# Fitting an antibody Fv to a bacterial zinc ribbon domain-containing protein

Target: MSLLIEPVFSGPRKVLQQAHDILAAAHIASRLTLPKRTDSLLKVSREHADQARMLLARWNVPEGRVLSAVEAAFYFCPACHAALSDGALRCPACGAFVGDPHAL

Starting Fv: VH: QVQLVQSGAEVKKPGASVKVSCKASGYTFDSNKVHWVRQAPGQGLEYMGWINLILDLTNYAQKFQGRVTMTRDTSISTVYMEVRRLRSDDTAVYYCATQDDYIDVWGQGTLVTVSS VL: DIVMTQSPSSLSASVGDRVTITCRASQNVDDLLHWYQHEPGKAPKLLIYAATKLQGGVTSRFSGSGSGTDFTLTISTLQPEDFATYYCLQDSIFPLTFGGGTKVDIK

Predicted structure:
């Protein structure tokens, strides 16, 4: 049983639902998330992340974006690698500041 | 607002097939996906699978792989769900439902009775 | 498959009672949990979407709370038309899975 933690695609909900269906048809398990912002994330296991990125890249819809492994890394705490919730200022596992002090 | 109208009740023998229709009334389908759900007598709701009308893809829950086929006829705004090799435990009310952001519009249900 | 454990499976209540129904997911489904009301012979009706948001046209007696794995549907003041079966549904991870249902009967 693989954890579905690796974000591979971001976009509006309806675009994400289509990406979710593309991966489901290819038998790649994915988890659709729904943060309280305009963009949602599609997450897969790390084992399937590269395959998922390749399949979604062929789809190439302008309203959605395939997340590279480098971009996906920003969804994890740099200190302890715990997954970060949307908009978190502090890592829930270790307390490290993870907010953007220049964002506002 | 979209309404979904399903075909009428059916009585079938074991081993037969049934094909239930689900038609969007008043407008063409404007959602991207139609789901099928059933409820056997005295049981809860059981998810069967979906047909994605934009991508022309289907996906079925593992229990129904190989026995269920979902198709569409866009010229009449209708989707179909077929169950083959019917068994007595396929007796249920079958519902179609559309998804915009969430599953929100349901058909009235189609009773399929499988008896020898 | 994500297992949705819904409790209680049935309850008896009187008009005017406050009713709570819980649903627990076997994995994190974020806020992608929805609540439906179902009367036999009728189509299921969406009450609460995205865990907490009231569907248009649904009475504010219904409310939802929770995220992640633990979710609650609350009926603040039970009315005669609320005697039905209630289901949670997750649509985060295919296949979509329903809870086992909670039948709310008149006492």
């Amino acid at each position: 049983m693989s954890l579905l933690i690796e974000p591979v695609f971001s976009g509006p909900r309806k675009v994400l639902q289509q990406a979710h269906d593309i991966l489901a048809a290819a038998h790649i398990a994915s988890r659709l998330t729904l943060p309280k912002r305009t963009d949602s994330l599609l997450k897969v296991s790390r084992e399937h992340a590269d395959q998922a990125r390749m399949l979604l890249a062929r789809w190439n819809v302008p309203e959605g974006r395939v997340l590279s492994a480098v971009e996906a890394a920003f969804y994890f705490c740099p200190a302890c690698h715990a997954a970060l919730s949307d908009g978190a200022l502090r890592c829930p596992a270790c307390g490290a500041f993870v907010g953007d002090p220049h964002a506002l | 607002q979209v309404q979904l109208v399903q075909s009428g009740a059916e009585v079938k023998k074991p081993g037969a097939s049934v094909k239930v229709s689900c038609k969007a009334s008043g407008y063409t389908f404007d959602s991207n996906k139609v789901h099928w759900v059933r409820q056997a007598p005295g049981q809860g709701l059981e998810y069967m699978g979906w047909i994605n009308l934009i991508l022309d893809l289907t996906n079925y829950a593992q229990k129904f792989q190989g026995r269920v086929t979902m198709t569409r006829d866009t010229s009449i705004s209708t989707v179909y769900m077929e169950v083959r090799r019917l068994r007595s435990d396929d007796t249920a009310v079958y519902y179609c439902a559309t998804q915009d952001d969430y599953i929100d519009v349901w058909g009235q249900g189609t009773l399929v009775t499988v008896s020898s | 498959d994500i297992v949705m454990t819904q409790s209680p499976s049935s309850l008896s209540a009187s008009v005017g009672d406050r009713v709570t129904i819980t649903c627990r997911a076997s994995q994190n489904v974020d806020d992608l949990l929805h609540w439906y009301q179902h009367e036999p012979g009728k189509a299921p009706k969406l009450l609460i979407y995205a865990a907490t948001k009231l569907q248009g046209g649904v009475t504010s007696r219904f409310s939802g709370s929770g995220s992640g794995t633990d979710f609650t549907l609350t009926i603040s003041t039970l009315q005669p038309e609320d005697f039905a079966t209630y289901y949670c549904l997750q649509d985060s991870i295919f296949p979509l899975t329903f809870g086992g249902g909670t039948k709310v009967d008149i006492k």

The site combines a helical stretch, from Arg13 to Ala25, with loop residues around Leu4 and Arg31 to Leu34. The antibody's heavy chain (HC) sits along the helix, while its light chain (LC) mainly covers the loops. Antibody residues carry a chain label and are numbered sequentially along each chain; unlabelled residues are the target's.

All the structures and effects here are model predictions, untested by experiment. Each design is compared with the parent sequence, meaning the best one so far.

## LC L32V

LC Leu32, in CDR-L1, rests against the target's Leu32, Thr33 and Leu34. The L32V variant looks like neither a better nor a worse binder than the parent sequence in the model. Valine loses the target's Leu32 but keeps the other contacts, so the extra reach seems dispensable. The parent stays.

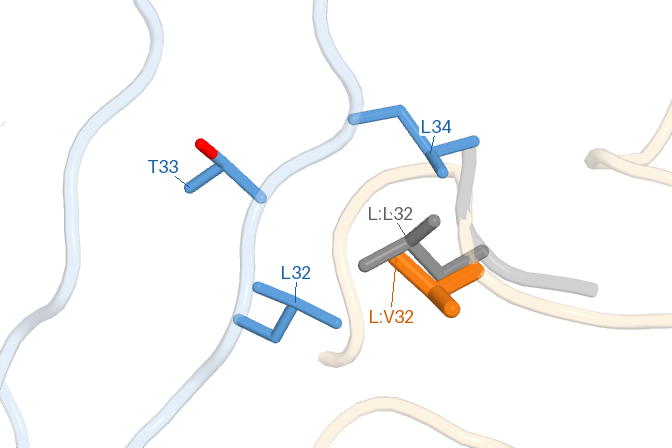
LC L32V beside Leu32, Thr33 and Leu34, with the old side chain gray, the new one orange and target residues blue. Only one of the repeated predictions is pictured each time, with dashes for its possible hydrogen bonds; the text follows the consensus of the predictions, so the two can differ.

## HC N52Y and Y102N

HC Asn52, in CDR-H2, hydrogen-bonds to Gln18 and Asp21, and HC Tyr102, in CDR-H3, lies against Arg13. Basically, the pair pushes predicted binding downward. The model cannot place this variant with confidence. Crowding at HC 52 or losing the ring at HC 102 could be responsible, and neither mutation is kept.

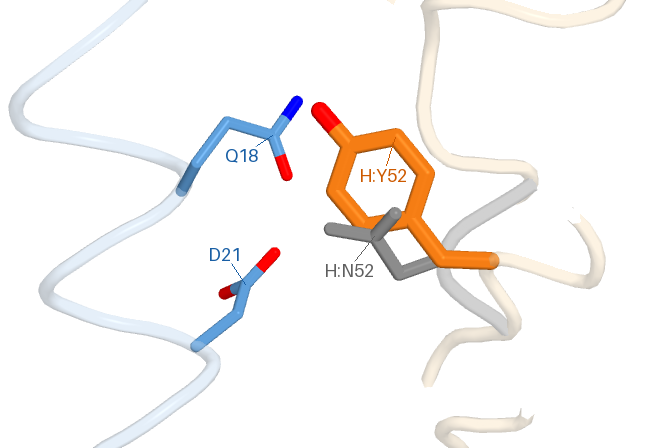
HC N52Y laid onto the parent's pose, near Gln18 and Asp21.

## HC D101E

HC Asp101, in CDR-H3, makes a backbone hydrogen bond with Gln17. The D101E variant is predicted to bind about as strongly as the parent sequence. Glutamate keeps the bond and the charge and reaches Arg13, but HC Asn59 leaves Ala24 and LC Asp30 loses its salt bridge to Arg31. These shifts may cancel, and the aspartate stays.

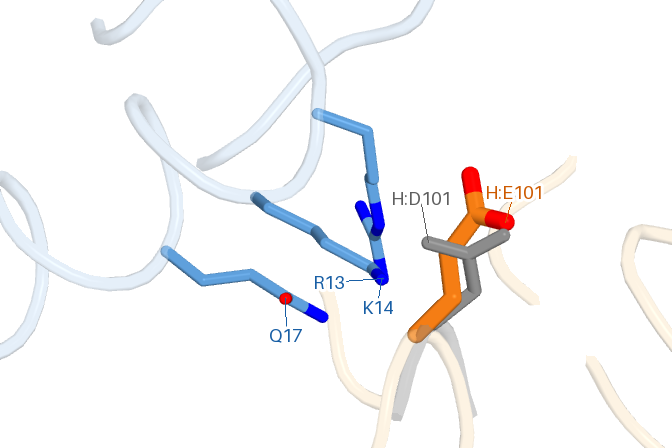
HC D101E with Arg13, Lys14 and Gln17.

## HC W50R

HC Trp50, in CDR-H2, lies against Asp21. What W50R does, basically, is give predicted binding a large boost. Arginine forms a salt bridge with Asp21, alongside the existing one from HC Lys33. A partly covered carboxylate is probably better served by a positive charge than by an aromatic ring.

HC Lys33 also gains a hydrogen bond to the Gln17 backbone, HC Asn52 settles against Asp21, and LC Asn28 meets Arg31. This design becomes the parent sequence.

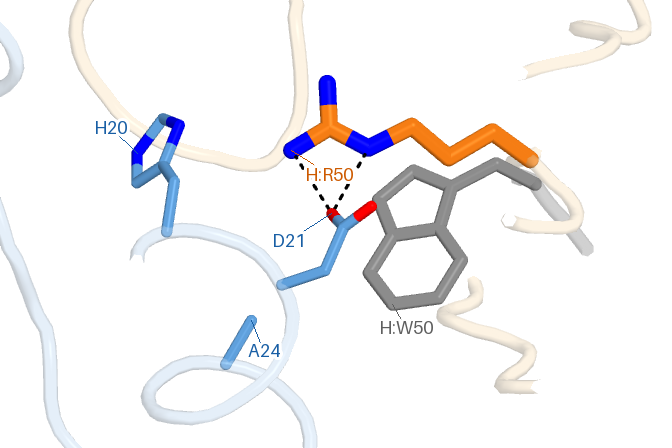
HC W50R with His20, Asp21 and Ala24.

## HC I54R and LC I93V

HC Ile54, in CDR-H2, touches Gln18, while LC Ile93, in CDR-L3, sits against Leu4 and Arg31. With both mutations on the binder, predicted affinity decreases relative to the parent sequence. The new residues keep the same partners, and HC Arg50 and HC Asp101 even gain hydrogen bonds, so the contacts don't explain the drop. Both mutations are set aside.

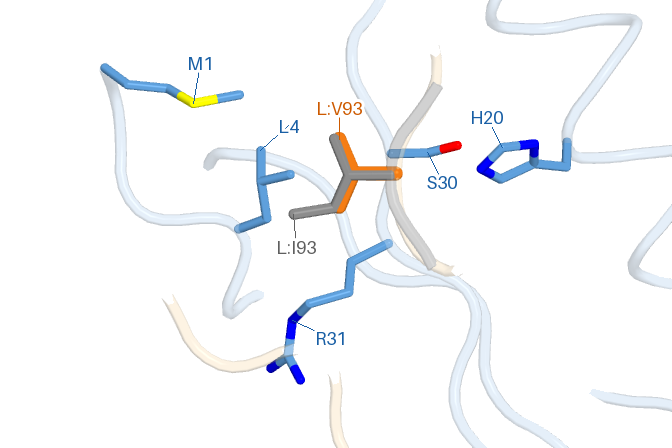
LC I93V among Met1, Leu4, His20, Ser30 and Arg31.

## LC I93D and F94H

Next to LC Ile93 and its contacts with Leu4 and Arg31, LC Phe94 leans on Ala24. From what the model says, I93D with F94H likely diminishes binding sharply. No reliable pose emerges. Putting polar groups against leucine and alanine plausibly spoils a hydrophobic patch, though the mutations' shares cannot be separated. The parent stands.

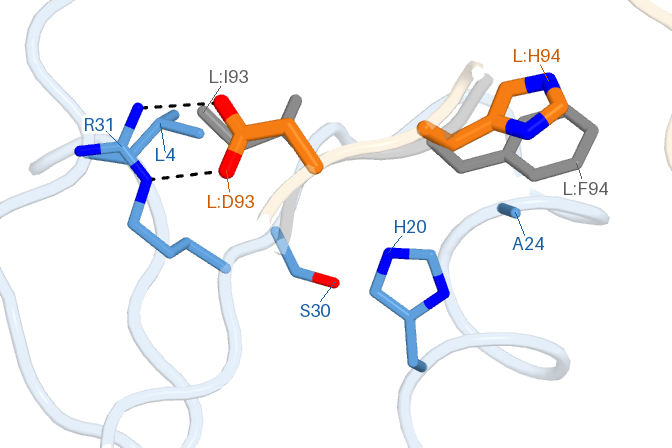
LC I93D and F94H with Leu4, His20, Ala24, Ser30 and Arg31.

## HC D100Y

HC Asp100, in CDR-H3, forms a salt bridge with Lys14. In the prediction, the D100Y variant looks like a worse binder than the parent sequence. Tyrosine lies against Lys14 and makes a backbone hydrogen bond with it, but apparently neither replaces the charge pairing. The aspartate is retained.

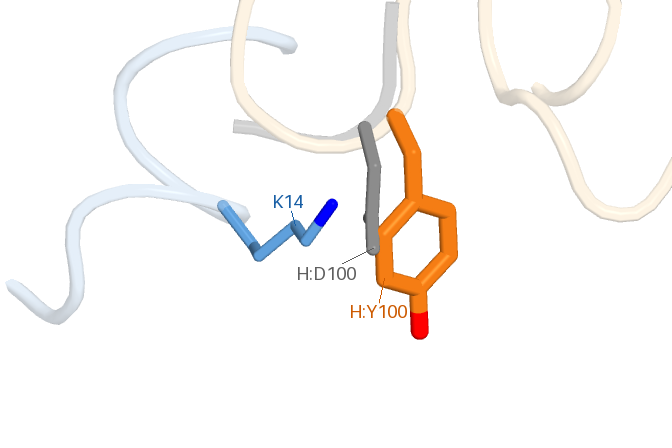
HC D100Y beside Lys14.

## LC Q27V and I93T

LC Gln27, in CDR-L1, touches Met1, and LC Ile93 is seated against Leu4 and Arg31. Basically, these mutations push predicted binding steeply downward. Valine makes no lasting contact, threonine only grazes its surroundings, and both HC Asn59 and LC Phe94 come away from Ala24. The shorter side chains seem to loosen this flank, although either could dominate. Neither is kept.

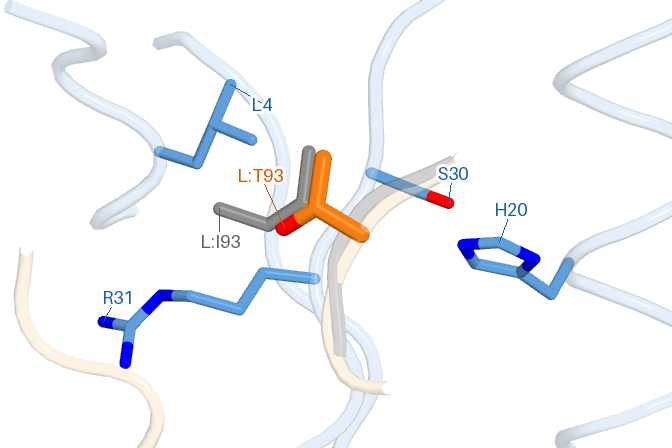
LC I93T near Leu4, His20, Ser30 and Arg31.

## HC N59Y

In the current parent, HC Asn59 of CDR-H2 hydrogen-bonds to the backbone of Asp21 and Ala25 and nestles against Ala24 and Ala25. The N59Y variant is predicted to bind much less strongly. Its pose is too uncertain to read, but a ring probably cannot reproduce the small amide's close approach to the helix. The mutation is dropped.

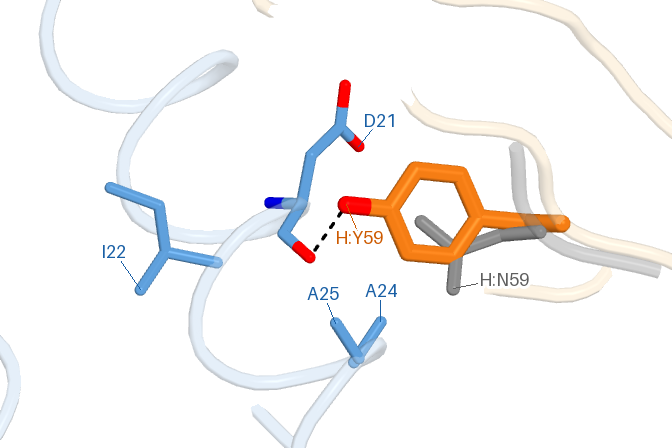
HC N59Y with Asp21, Ile22, Ala24 and Ala25.

## HC N59K

The same HC Asn59, bonded to the helix backbone beside the alanines, now becomes lysine. What N59K does, basically, is reduce predicted binding severely, again without a trustworthy pose. Since a flexible, charged side chain fails like an aromatic one, the position likely depends on asparagine's size and bonding geometry. Asparagine stays.

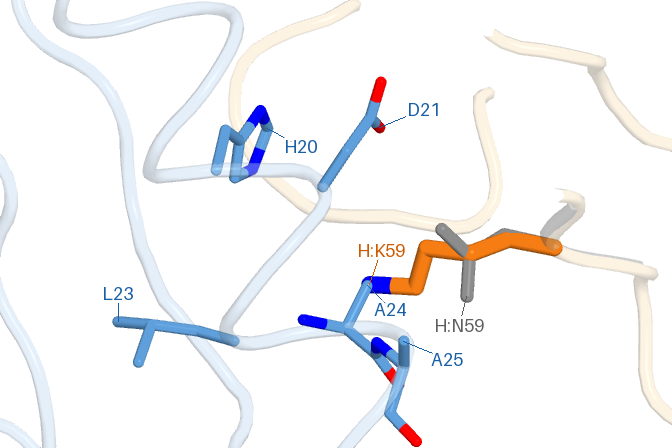
HC N59K laid onto the parent's pose, near His20, Asp21, Leu23, Ala24 and Ala25.

## HC I54N and LC D31G

HC Ile54 rests on Gln18, while LC Asp31, in CDR-L1, has no persistent target contact. With these mutations, predicted affinity increases relative to the parent sequence. Asparagine only brushes Gln18, glycine only brushes Leu34, and HC Asp101 gains a backbone hydrogen bond with Arg13.

Such light contacts explain little. Removing a hydrophobic group beside glutamine might help, as might removing a charge near leucine, but neither mutation is tested alone. Both join HC W50R in the new parent sequence.

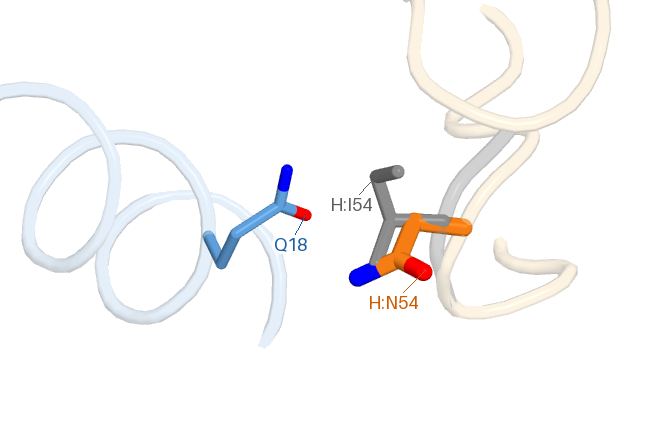
HC I54N beside Gln18.

## HC D101S

HC Asp101 now makes backbone hydrogen bonds with Arg13 and Gln17 and a salt bridge with Lys14. From what the model says, D101S likely diminishes binding. Of those interactions, serine keeps only the Gln17 bond. Given that glutamate was tolerated earlier, the negative charge appears to matter more than exact length. The parent is unchanged.

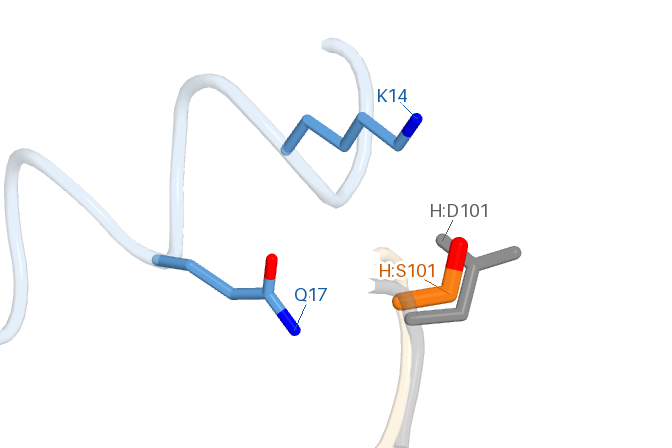
HC D101S with Lys14 and Gln17.

## HC N54Q and LC L32V

HC Asn54 skims Gln18, and LC Leu32 covers the target's Leu32, Thr33 and Leu34. This variant looks like neither a better nor a worse binder than the parent sequence in the model. Glutamine touches and hydrogen-bonds to Gln18, valine again gives up the target's Leu32, and HC Asp101 loses its bond with Arg13. The added hydrogen bond brings no evident net gain, and the parent stays.

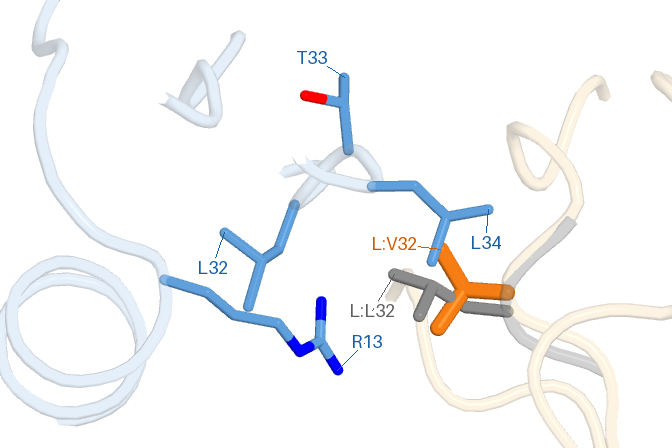
LC L32V with Arg13, Leu32, Thr33 and Leu34.

## HC L57M

HC Leu57, in CDR-H2, lies across Ile22 and Ala25. Basically, L57M pushes predicted binding downward. Methionine holds Ile22 but misses Ala25, and HC Asn59 loses its bond to the Ala25 backbone. Branched leucine probably fits this patch better than a flexible chain does, and it is retained.

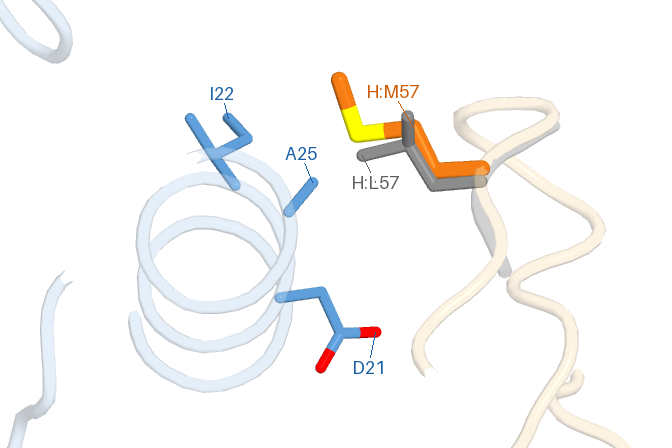
HC L57M with Asp21, Ile22 and Ala25.

## HC N52H

HC Asn52 hydrogen-bonds to Gln18 and Asp21 and sits snugly against the latter. The N52H variant is expected to bind far less strongly. Histidine touches both but bonds only to Asp21, while HC Lys33 loses Gln17 and HC Leu55 loses Ile22. The ring seems to disturb its neighbours, which would also fit the earlier design containing tyrosine here. The mutation is discarded.

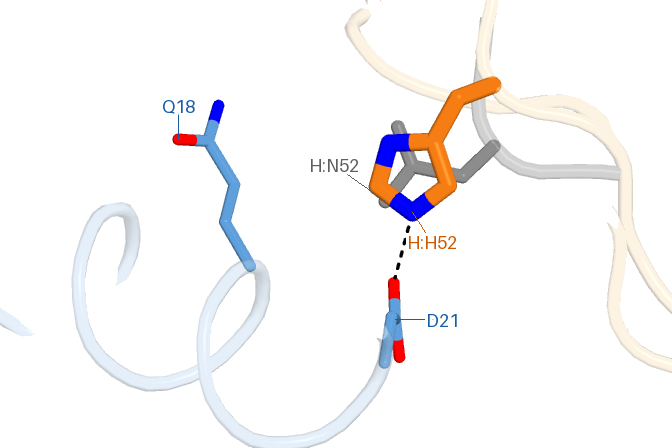
HC N52H with Gln18 and Asp21.

## HC Q99E and LC I93H

HC Gln99, in CDR-H3, hardly reaches Gln17, and LC Ile93 contacts Leu4 and Arg31. What this pair does, basically, is cut predicted binding heavily. Glutamate hydrogen-bonds to Gln17 and LC Asp91 gains a salt bridge to Arg13, but histidine loses Leu4.

Every design replacing LC Ile93 has fared worse, which suggests that isoleucine's hydrophobic shape matters, although each also carried another mutation. The parent stands.

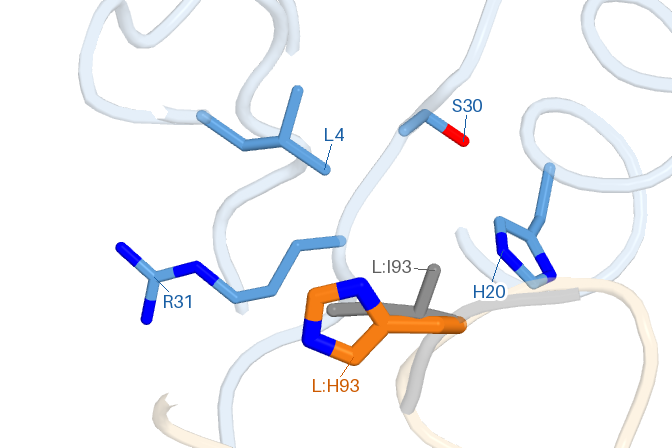
LC I93H near Leu4, His20, Ser30 and Arg31.

## HC L55Q

HC Leu55, in CDR-H2, rests against Gln18 and Ile22. With L55Q on the binder, predicted affinity falls far below that of the parent sequence. Glutamine keeps both contacts and adds a hydrogen bond to Trp59, though HC Asn59 loses its bond to Ala25. Burying an amide against Ile22 probably costs more than the new bond returns, so leucine stays.

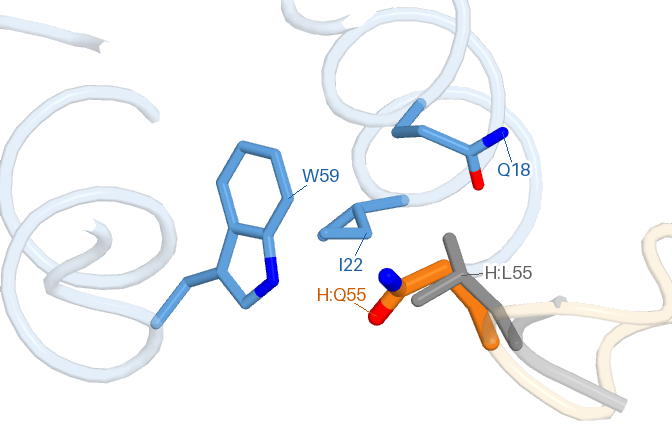
HC L55Q with Gln18, Ile22 and Trp59.

## LC S92G

LC Ser92, in CDR-L3, hydrogen-bonds to His20 and to the backbone of the target's Leu32. From what the model says, S92G likely has no effect on binding. Glycine retains only the backbone-to-backbone bond with Leu32, while HC Asn32 and HC Arg50 gain bonds to Gln18 and His20, respectively. The main chain may be what counts here, or those gains may compensate. The parent is kept.

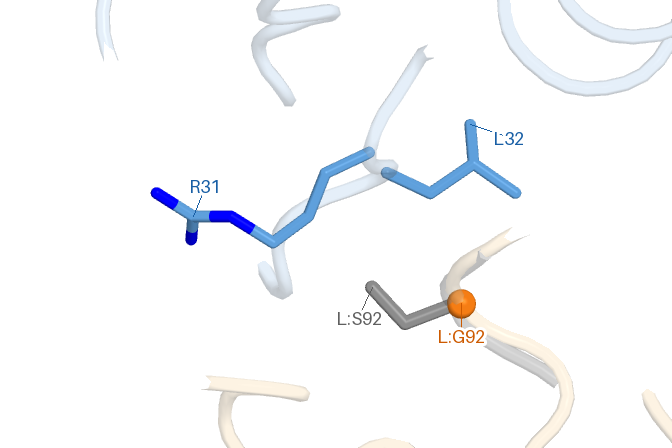
LC S92G with Arg31 and Leu32.

## The resulting design

The best design carries HC W50R, HC I54N and LC D31G. It is predicted to bind far better than the starting Fv, with moderate confidence in the modelled interface.

Final Fv: VH: QVQLVQSGAEVKKPGASVKVSCKASGYTFDSNKVHWVRQAPGQGLEYMGRINLNLDLTNYAQKFQGRVTMTRDTSISTVYMEVRRLRSDDTAVYYCATQDDYIDVWGQGTLVTVSS VL: DIVMTQSPSSLSASVGDRVTITCRASQNVDGLLHWYQHEPGKAPKLLIYAATKLQGGVTSRFSGSGSGTDFTLTISTLQPEDFATYYCLQDSIFPLTFGGGTKVDIK

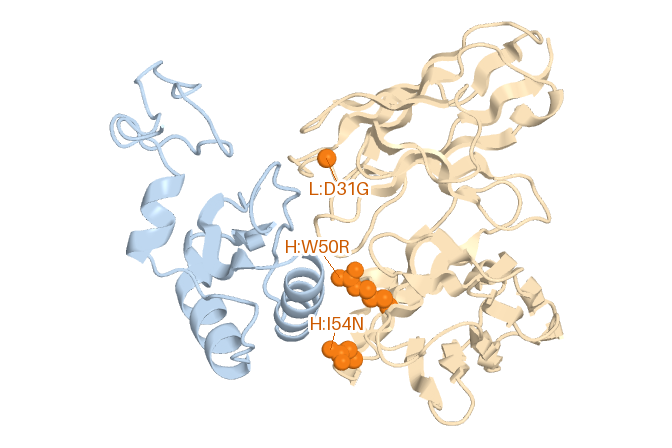
The whole final complex, with the target pale blue, the binder pale orange and the side chains that differ from the start as orange spheres.

## What this target wants

The predictions favor matched charges along the helix. Asp21 wants positive partners, HC Lys33 and HC Arg50, and introducing that arginine is the clearest gain. Lys14 wants acidic residues at HC 100 and HC 101. Between and beside these charges, compact asparagines at HC 52 and HC 59 supply hydrogen bonds that the larger replacements do not appear to match.

The model also favors branched hydrophobic side chains on the nonpolar patches: leucines at HC 55 and HC 57 over Ile22 and Ala25 and, less certainly, isoleucine at LC 93 against Leu4, with LC Phe94 on Ala24. LC 32 tolerates valine and LC 92 glycine, while asparagine at HC 54 and glycine at LC 31 are supported only as a pair.

The predictions argue against removing the acids near Lys14, enlarging the asparagines at HC 52 and HC 59, or trading hydrophobic packing for an extra hydrogen bond.